The target, a LuxR-type DNA-binding helix-turn-helix domain protein from a viral metagenome, had this sequence: MSKIRIGTDNLDKRLVNPMTESELELVKLLCLPHKLICEKLGISYGALKTRVKRVMDKYGVENQRALIVKVLVMDWLHITDFEYREFADE

The starting binder was an antibody Fv: VH: EVQLLQSGAELVRPGALVKLSCKASGFDFPNNLTHWVKQRPEQGLEWFGWIYPKNGDTIYDPKFQGKASITADTSSNTAYLQLSSLTSEDTAVYYCAGRDDELEAVAYWGQGTSVTVSS VL: DVLMTQTPLSLPVSLGDQASISCRSSQSLYFNPEDVLLEWYLQKPGQSPKLLIYKVSNRFSGVPDRFSGSGSGTDFTLKISRVEAEDLGVYYCFQDSLVTDTFGGGTKLEIK

This is the structural model for those sequences.
């Protein structure tokens, strides 16, 4: 059975960060192109897919977008912890 | 020349177990994903799952979880698909396919293995 | 769960016609343009599928230039500028952008 959560749910649980260093390292990079993530972590595309699936399963989310939202809502990562690519203005 | 050579046709009874093989040559099998794809008679292609042969990591389509086990042997460049508790729904052609990581695409296909489940 | 919906299911043509096949995903396939790993395959009767187009618009080695792919977001298209007899068969789109992979339902290109 699934539940839809809103940002104020589980406020008391935000004080405990259950994520490992490896999981945090991965999620901080998830806004980057997959090929660049693989290069930064020194892993294959298959390993990337496996790691993402394991983290999504562990934290009960069905897609990568929900994973990113959940870690932010739970305050397990701060928005400034993420790496992202931005195209320069001309 | 890249080749994926699959094992021969199987005629099996319901409840049986079958293990299909896919031998790769001409590409870097340990470092590229091998996919398995199901095609029931006169139906479309269904992605079943993949394996990363170097470390044995797998991902399956959720609807096939518990039905199948995908393994690989890097010493023989061979991937395997084991199907258990066979039913008439498992009657299909099963393809293996190799991903080319430089292309970022599934480029190489085996000839397919026909599995027929009949009582 | 990503659904890949192809239209039409069947596309009757005369030789020399232009053909257009649509593939739509139930969700966006990318955070980044480089991650849109959308592929097209042709399966001729009695044969294995063969790669035609990868990464939306790149023709695989040996694929004639009458084949072209385009699209972005959730909407993708395969076009054949002049259909030849060797082009008949079933066309599939395939996504490799998400954690699990998905084929479209197929489009049969056949003679009127």
């Amino acid at each position: 059975m699934s539940k839809i959560r809103i940002g104020t749910d589980n406020l008391d649980k935000r004080l405990v960060n259950p994520m490992t260093e490896s999981e945090l390292e991965l999620v901080k990079l998830l806004c980057l192109p997959h090929k660049l993530i693989c290069e930064k972590l020194g892993i294959s595309y298959g390993a990337l897919k496996t790691r993402v699936k394991r983290v999504m399963d562990k934290y009960g989310v069905e897609n990568q977008r929900a994973l990113i939202v959940k870690v932010l809502v739970m305050d397990w990562l701060h928005i400034t912890d993420f790496e992202y690519r931005e195209f320069a203005d001309e | 020349e890249v080749q994926l050579l699959q094992s021969g046709a199987e005629l099996v009874r319901p409840g049986a177990l079958v293990k299909l093989s896919c031998k790769a040559s001409g590409f870097d099998f340990p470092n590229n994903l091998t996919h398995w794809v199901k095609q029931r008679p006169e139906q479309g292609l269904e992605w079943f799952g993949w394996i990363y042969p170097k470390n044995g990591d797998t991902i399956y389509d959720p609807k096939f979880q518990g039905k199948a086990s995908i393994t690989a042997d890097t010493s023989s460049n061979t991937a395997y698909l084991q199907l258990s508790s066979l039913t008439s729904e498992d009657t299909a052609v099963y393809y293996c396919a190799g991903r080319d990581d430089e292309l970022e695409a599934v480029a190489y296909w085996g000839q397919g293995t026909s599995v027929t489940v009949s009582s | 769960d990503v659904l890949m919906t192809q239209t039409p299911l069947s596309l009757p043509v005369s030789l020399g016609d232009q053909a257009s096949i649509s593939c739509r995903s139930s969700q966006s396939l990318y955070f980044n343009p480089e991650d849109v790993l959308l592929e097209w395959y042709l399966q001729k009767p009695g044969q294995s599928p063969k790669l035609l187009i990868y990464k939306v618009s790149n023709r695989f080695s040996g694929v004639p230039d009458r084949f072209s792919g385009s699209g972005s977001g959730t909407d993708f298209t395969l076009k054949i500028s002049r259909v030849e007899a060797e082009d008949l068969g079933v066309y599939y789109c395939f996504q490799d952008s998400l954690v699990t992979d998905t084929f479209g339902g197929g489009t049969k290109l056949e003679i009127k």

The site comprised helical target residues, including H34, Y45, K49, V52, Q64 and R65, and loop residues such as C31, P33 and S44. Binder residues are labelled VH or VL and numbered sequentially along each chain, rather than by an antibody scheme. All structures and changes in binding were computed, and none was checked by experiment. Each variant was compared with the template, the best design up to that point.

VL D96N, in CDR-L3, left predicted binding about the same. The aspartate had formed a salt bridge with target K49, and its backbone had hydrogen-bonded to target Y45. Asparagine lost the charge but made backbone hydrogen bonds to both residues, which may have compensated.

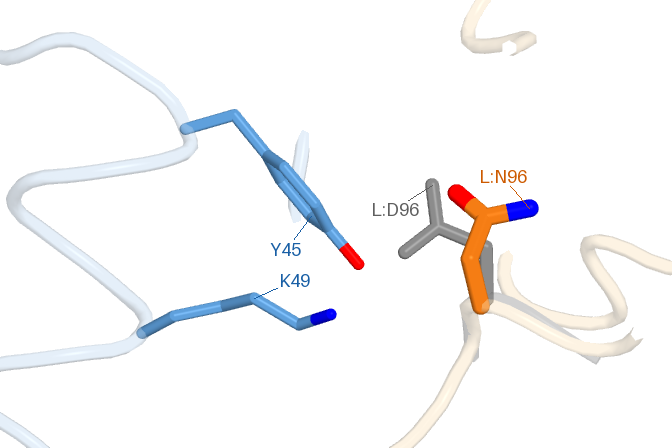
VL D96N beside target Y45 and K49, with the old side chain gray, the new one orange and target residues blue. Dashes in these pictures mark polar contacts in a single prediction; only those that persist from model to model count as bonds in the text.

VL L98Q, in the same loop, ranked about level with the template. Leucine and glutamine each engaged target K49 through a backbone hydrogen bond, so neither side chain appeared to contribute much.

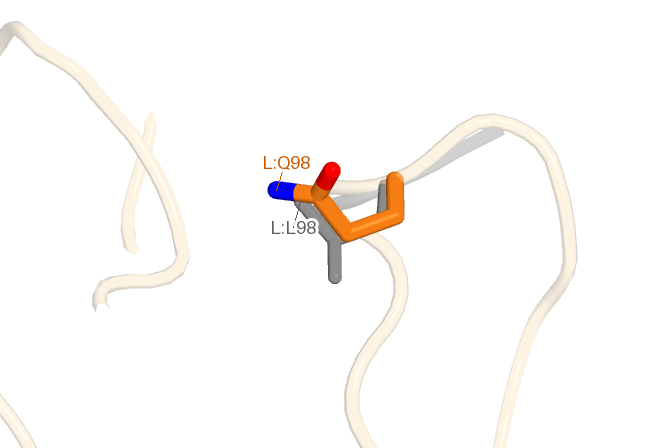
VL L98Q, with no target residue near enough to be drawn.

With VL F31M, in CDR-L1, the modelled interface was essentially unchanged. Methionine lay against target Q64, R65 and I68 as phenylalanine had, suggesting that a nonpolar chain could stand in for the ring.

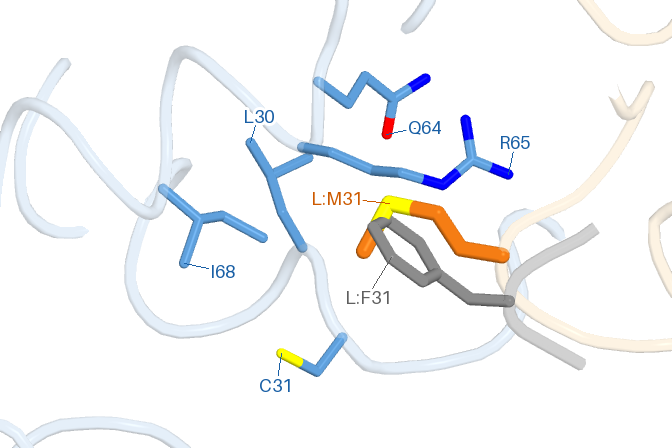
VL F31M with target L30, C31, Q64, R65 and I68.

VL D35L, also in CDR-L1, made no appreciable difference to predicted binding. Leucine still touched target P33 but lost the aspartate's hydrogen bond to the backbone of target H34, and VL N32 lost its contacts too. Gains elsewhere, including VH L33 against target Y45, may have offset this.

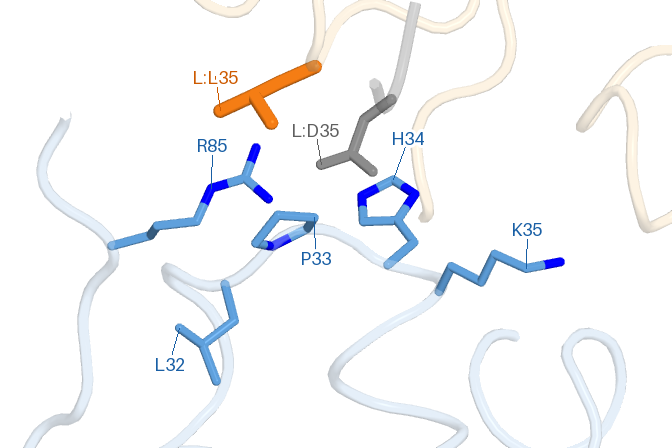
VL D35L with target L32, P33, H34, K35 and R85.

VL L98V made the modelled interaction stronger. Whereas leucine had offered only a backbone hydrogen bond to target K49, valine nestled against target H34, V52 and Q64, and the backbone of VL S97 now bonded to K49. The short, branched side chain apparently fitted a recess that the longer leucine and glutamine had not occupied. This variant became the template.

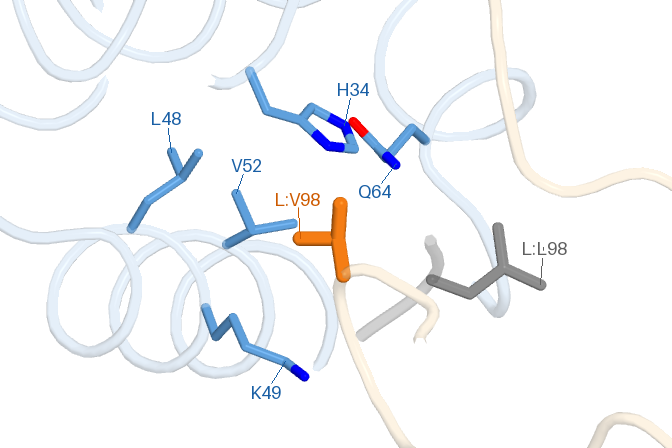
VL L98V with target H34, L48, K49, V52 and Q64.

VH Y52R, in CDR-H2, ranked worse. Tyrosine had rested against target S44, and arginine kept that contact while adding a hydrogen bond. The contacts therefore did not explain the decline, although positive charge may be unwelcome near a target helix rich in lysine and arginine.

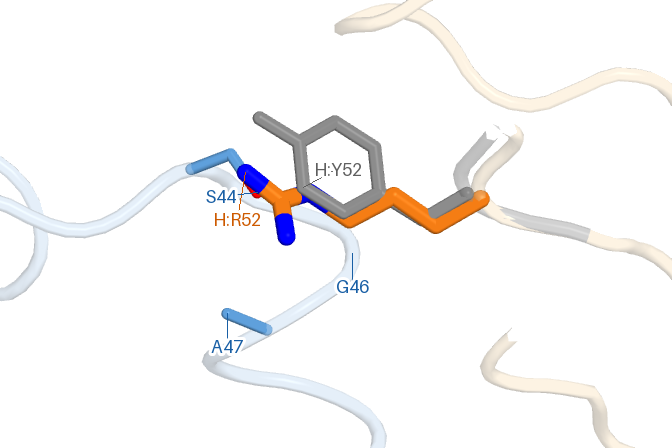
VH Y52R with target S44, G46 and A47.

VH D101R, in CDR-H3, was far less likely to bind, by the model. The aspartate had only grazed target K35 and Y45, and arginine grazed K35 alone. Elsewhere, VH D57 lost a salt bridge with target R54, and VL F31 lost contact with target Q64. Reversing the charge near a lysine plausibly introduced repulsion, which can act without close contact.

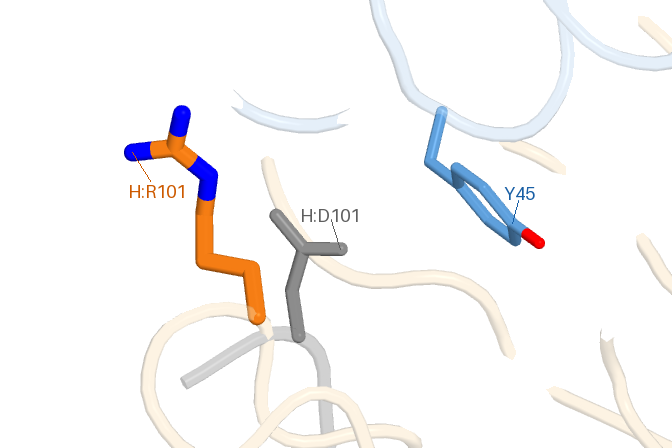
VH D101R with target Y45.

Predicted binding was weaker with VL D96Y. Tyrosine retained contact with target Y45 and made backbone hydrogen bonds to Y45 and K49, but gave up the K49 salt bridge. Since asparagine had done the same without penalty in the earlier template, bulk was the likelier cause. Consistent with crowding, VL V98 lost contact with target Q64.

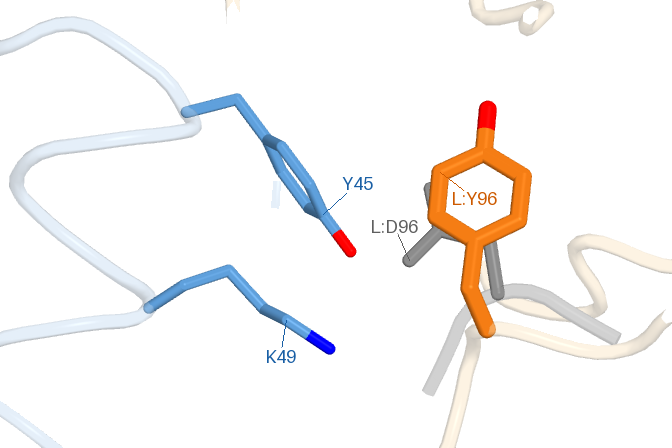
VL D96Y with target Y45 and K49.

The modelled interface improved with VL F31L. In this template, phenylalanine had touched target L30, C31, Q64, R65 and I68, whereas leucine touched L30, Q64 and R65. Nearby, VL Q27 gained a hydrogen bond to target N63, and VL N32 reached target L32. A compact, branched side chain may have let CDR-L1 settle better than either the ring or the unbranched methionine had. The edit joined VL L98V in the template.

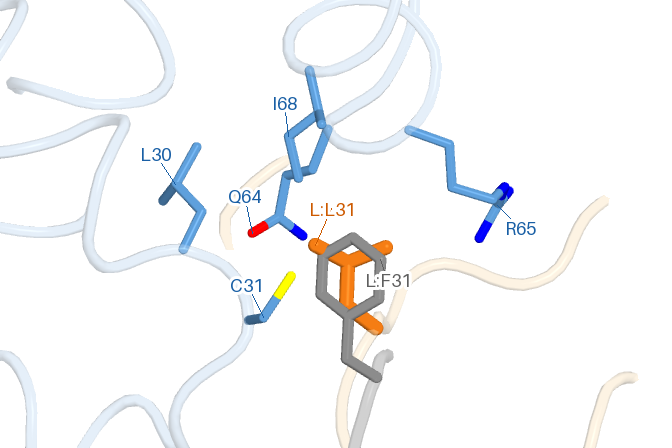
VL F31L with target L30, C31, Q64, R65 and I68.

VL Y30R, one position earlier, ranked far worse. The tyrosine's backbone had hydrogen-bonded to target R65, which the new arginine merely brushed. VL L31 and N32 also lost contact with target L30 and L32, respectively. Repulsion between the two arginines, or loss of the ring's support for the loop, could have been responsible.

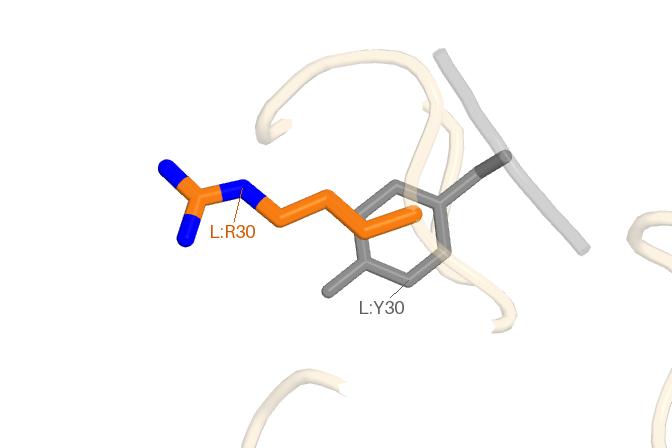
VL Y30R, with the old binder superimposed on the new pose and no target residue near enough to be drawn.

With VL N32L, in CDR-L1, the modelled interaction held steady. Leucine preserved the asparagine's contacts with target L32 and P33 but could not reproduce its hydrogen bond to the backbone of target C31. That bond seemed dispensable when nonpolar contact remained.

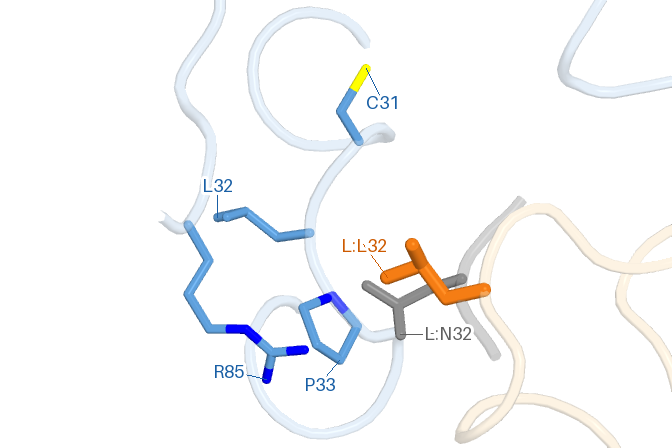
VL N32L with target C31, L32, P33 and R85.

VH Y52R, tried on the template that now included VL F31L, again weakened predicted binding. Arginine once more added a hydrogen bond to target S44, while VL Y30 lost its backbone bond to target R65. The same result in two backgrounds suggested that arginine itself was poorly suited here.

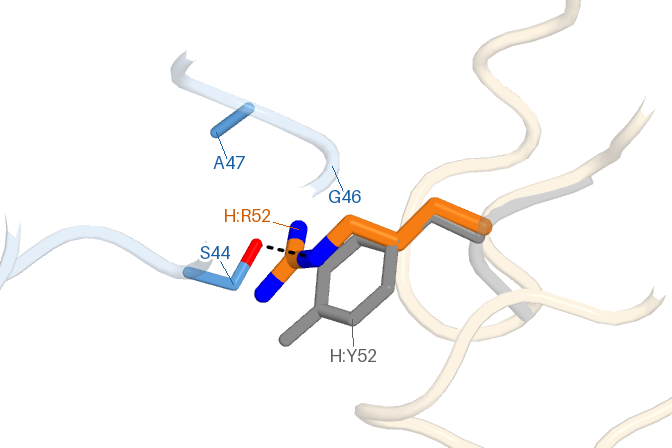
VH Y52R in the updated template, with target S44, G46 and A47.

The modelled interface deteriorated with VL S97R, in CDR-L3. The backbone hydrogen bond to target K49 survived, but VL V98 lost contact with that lysine, and VL Q27 lost its bond to target N63. A long, positive side chain in place of a small serine may have disturbed the loop's fit on this basic surface.

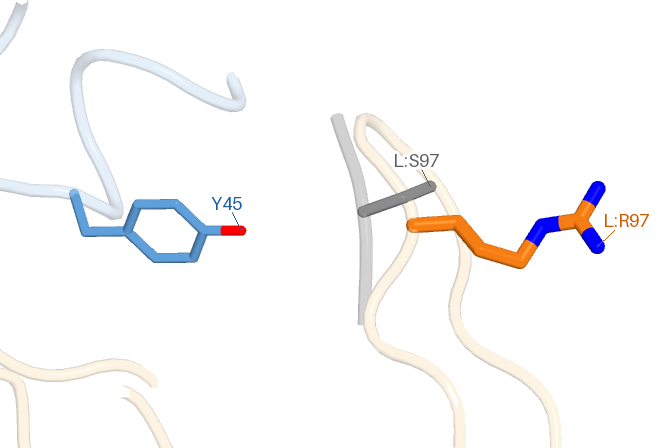
VL S97R with target Y45.

VH Y52E ranked better. Glutamate replaced the tyrosine's nonbonded contact with target S44 by a hydrogen bond, although VH L33 lost contact with target Y45. Arginine had also bonded to S44, so the bond alone could not account for the gain. Negative charge probably suited the start of this basic helix, where the helix dipole also favors anions. The edit was carried into the template.

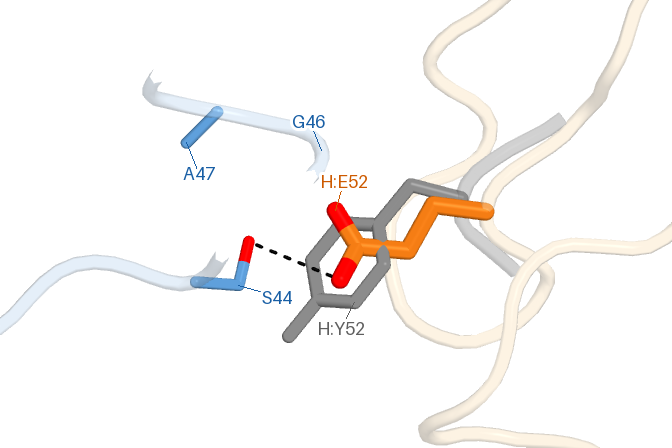
VH Y52E with target S44, G46 and A47.

VL N32H was about as likely to bind as the template, by the model. Histidine lost the hydrogen bond to target C31 and the contact with target L32, kept target P33, and reached target F87. As with leucine, one set of contacts appeared to substitute for another.

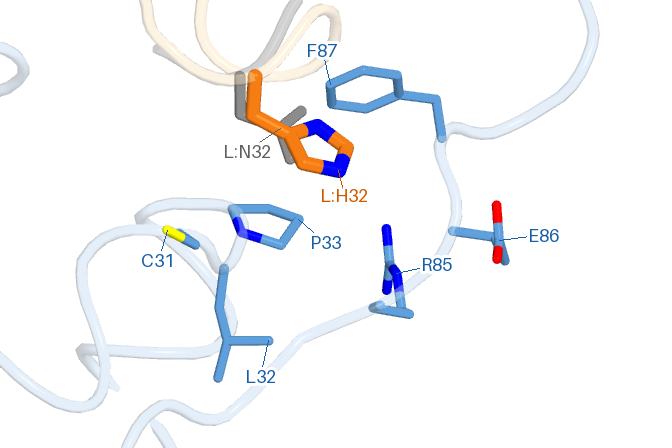
VL N32H with target C31, L32, P33, R85, E86 and F87.

VL V98Y made the modelled interaction weaker. Valine's contacts with target H34, K49, V52 and Q64 gave way to a backbone hydrogen bond to K49, the arrangement seen with leucine and glutamine. VL S28 and L31 also lost contacts, suggesting that the ring was too large for the recess and displaced CDR-L1.

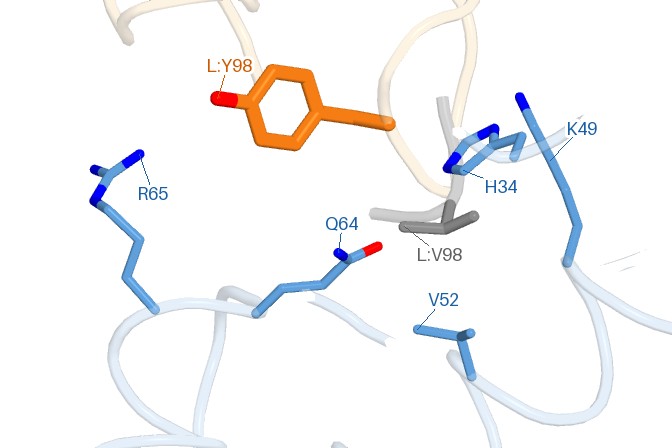
VL V98Y with target H34, K49, V52, Q64 and R65.

The best design combined VL F31L/L98V with VH Y52E. It ranked far better than the starting Fv, and its interface was predicted with confidence. Its sequence was: VH: EVQLLQSGAELVRPGALVKLSCKASGFDFPNNLTHWVKQRPEQGLEWFGWIEPKNGDTIYDPKFQGKASITADTSSNTAYLQLSSLTSEDTAVYYCAGRDDELEAVAYWGQGTSVTVSS VL: DVLMTQTPLSLPVSLGDQASISCRSSQSLYLNPEDVLLEWYLQKPGQSPKLLIYKVSNRFSGVPDRFSGSGSGTDFTLKISRVEAEDLGVYYCFQDSVVTDTFGGGTKLEIK

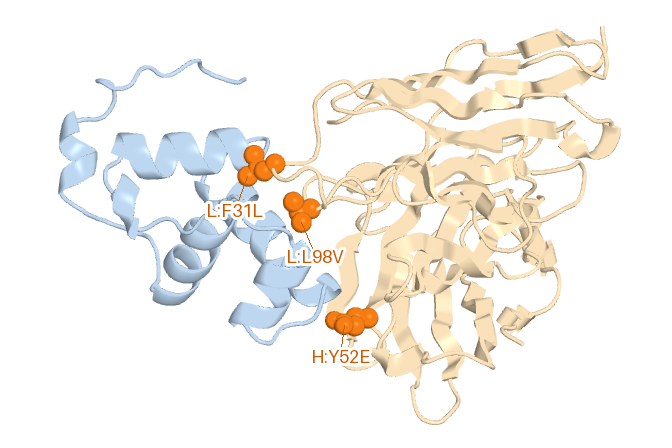
The final complex, with the target pale blue, the binder pale orange and the side chains that differ from the start as orange spheres.

The predictions favored compact, branched hydrophobic residues at two light-chain positions: valine at VL 98, against target H34, K49, V52 and Q64, and leucine at VL 31, against target L30, C31, Q64 and R65. They also favored glutamate at VH 52, facing target S44. Around these, VL S28 and Y30 held target R65 through backbone hydrogen bonds, VL D96 and D101 paired with target K49, and VL E34 paired with target R85. VL 96 tolerated a small neutral residue, and VL 32 and 35 also accepted substitution.

The model disfavored tyrosine at VL 96 or 98, and arginine wherever it was tried: VH 52, VH 101, VL 30 and VL 97. Overall, the predictions favored a snug light-chain fit and neutral or acidic side chains facing the target's basic surface.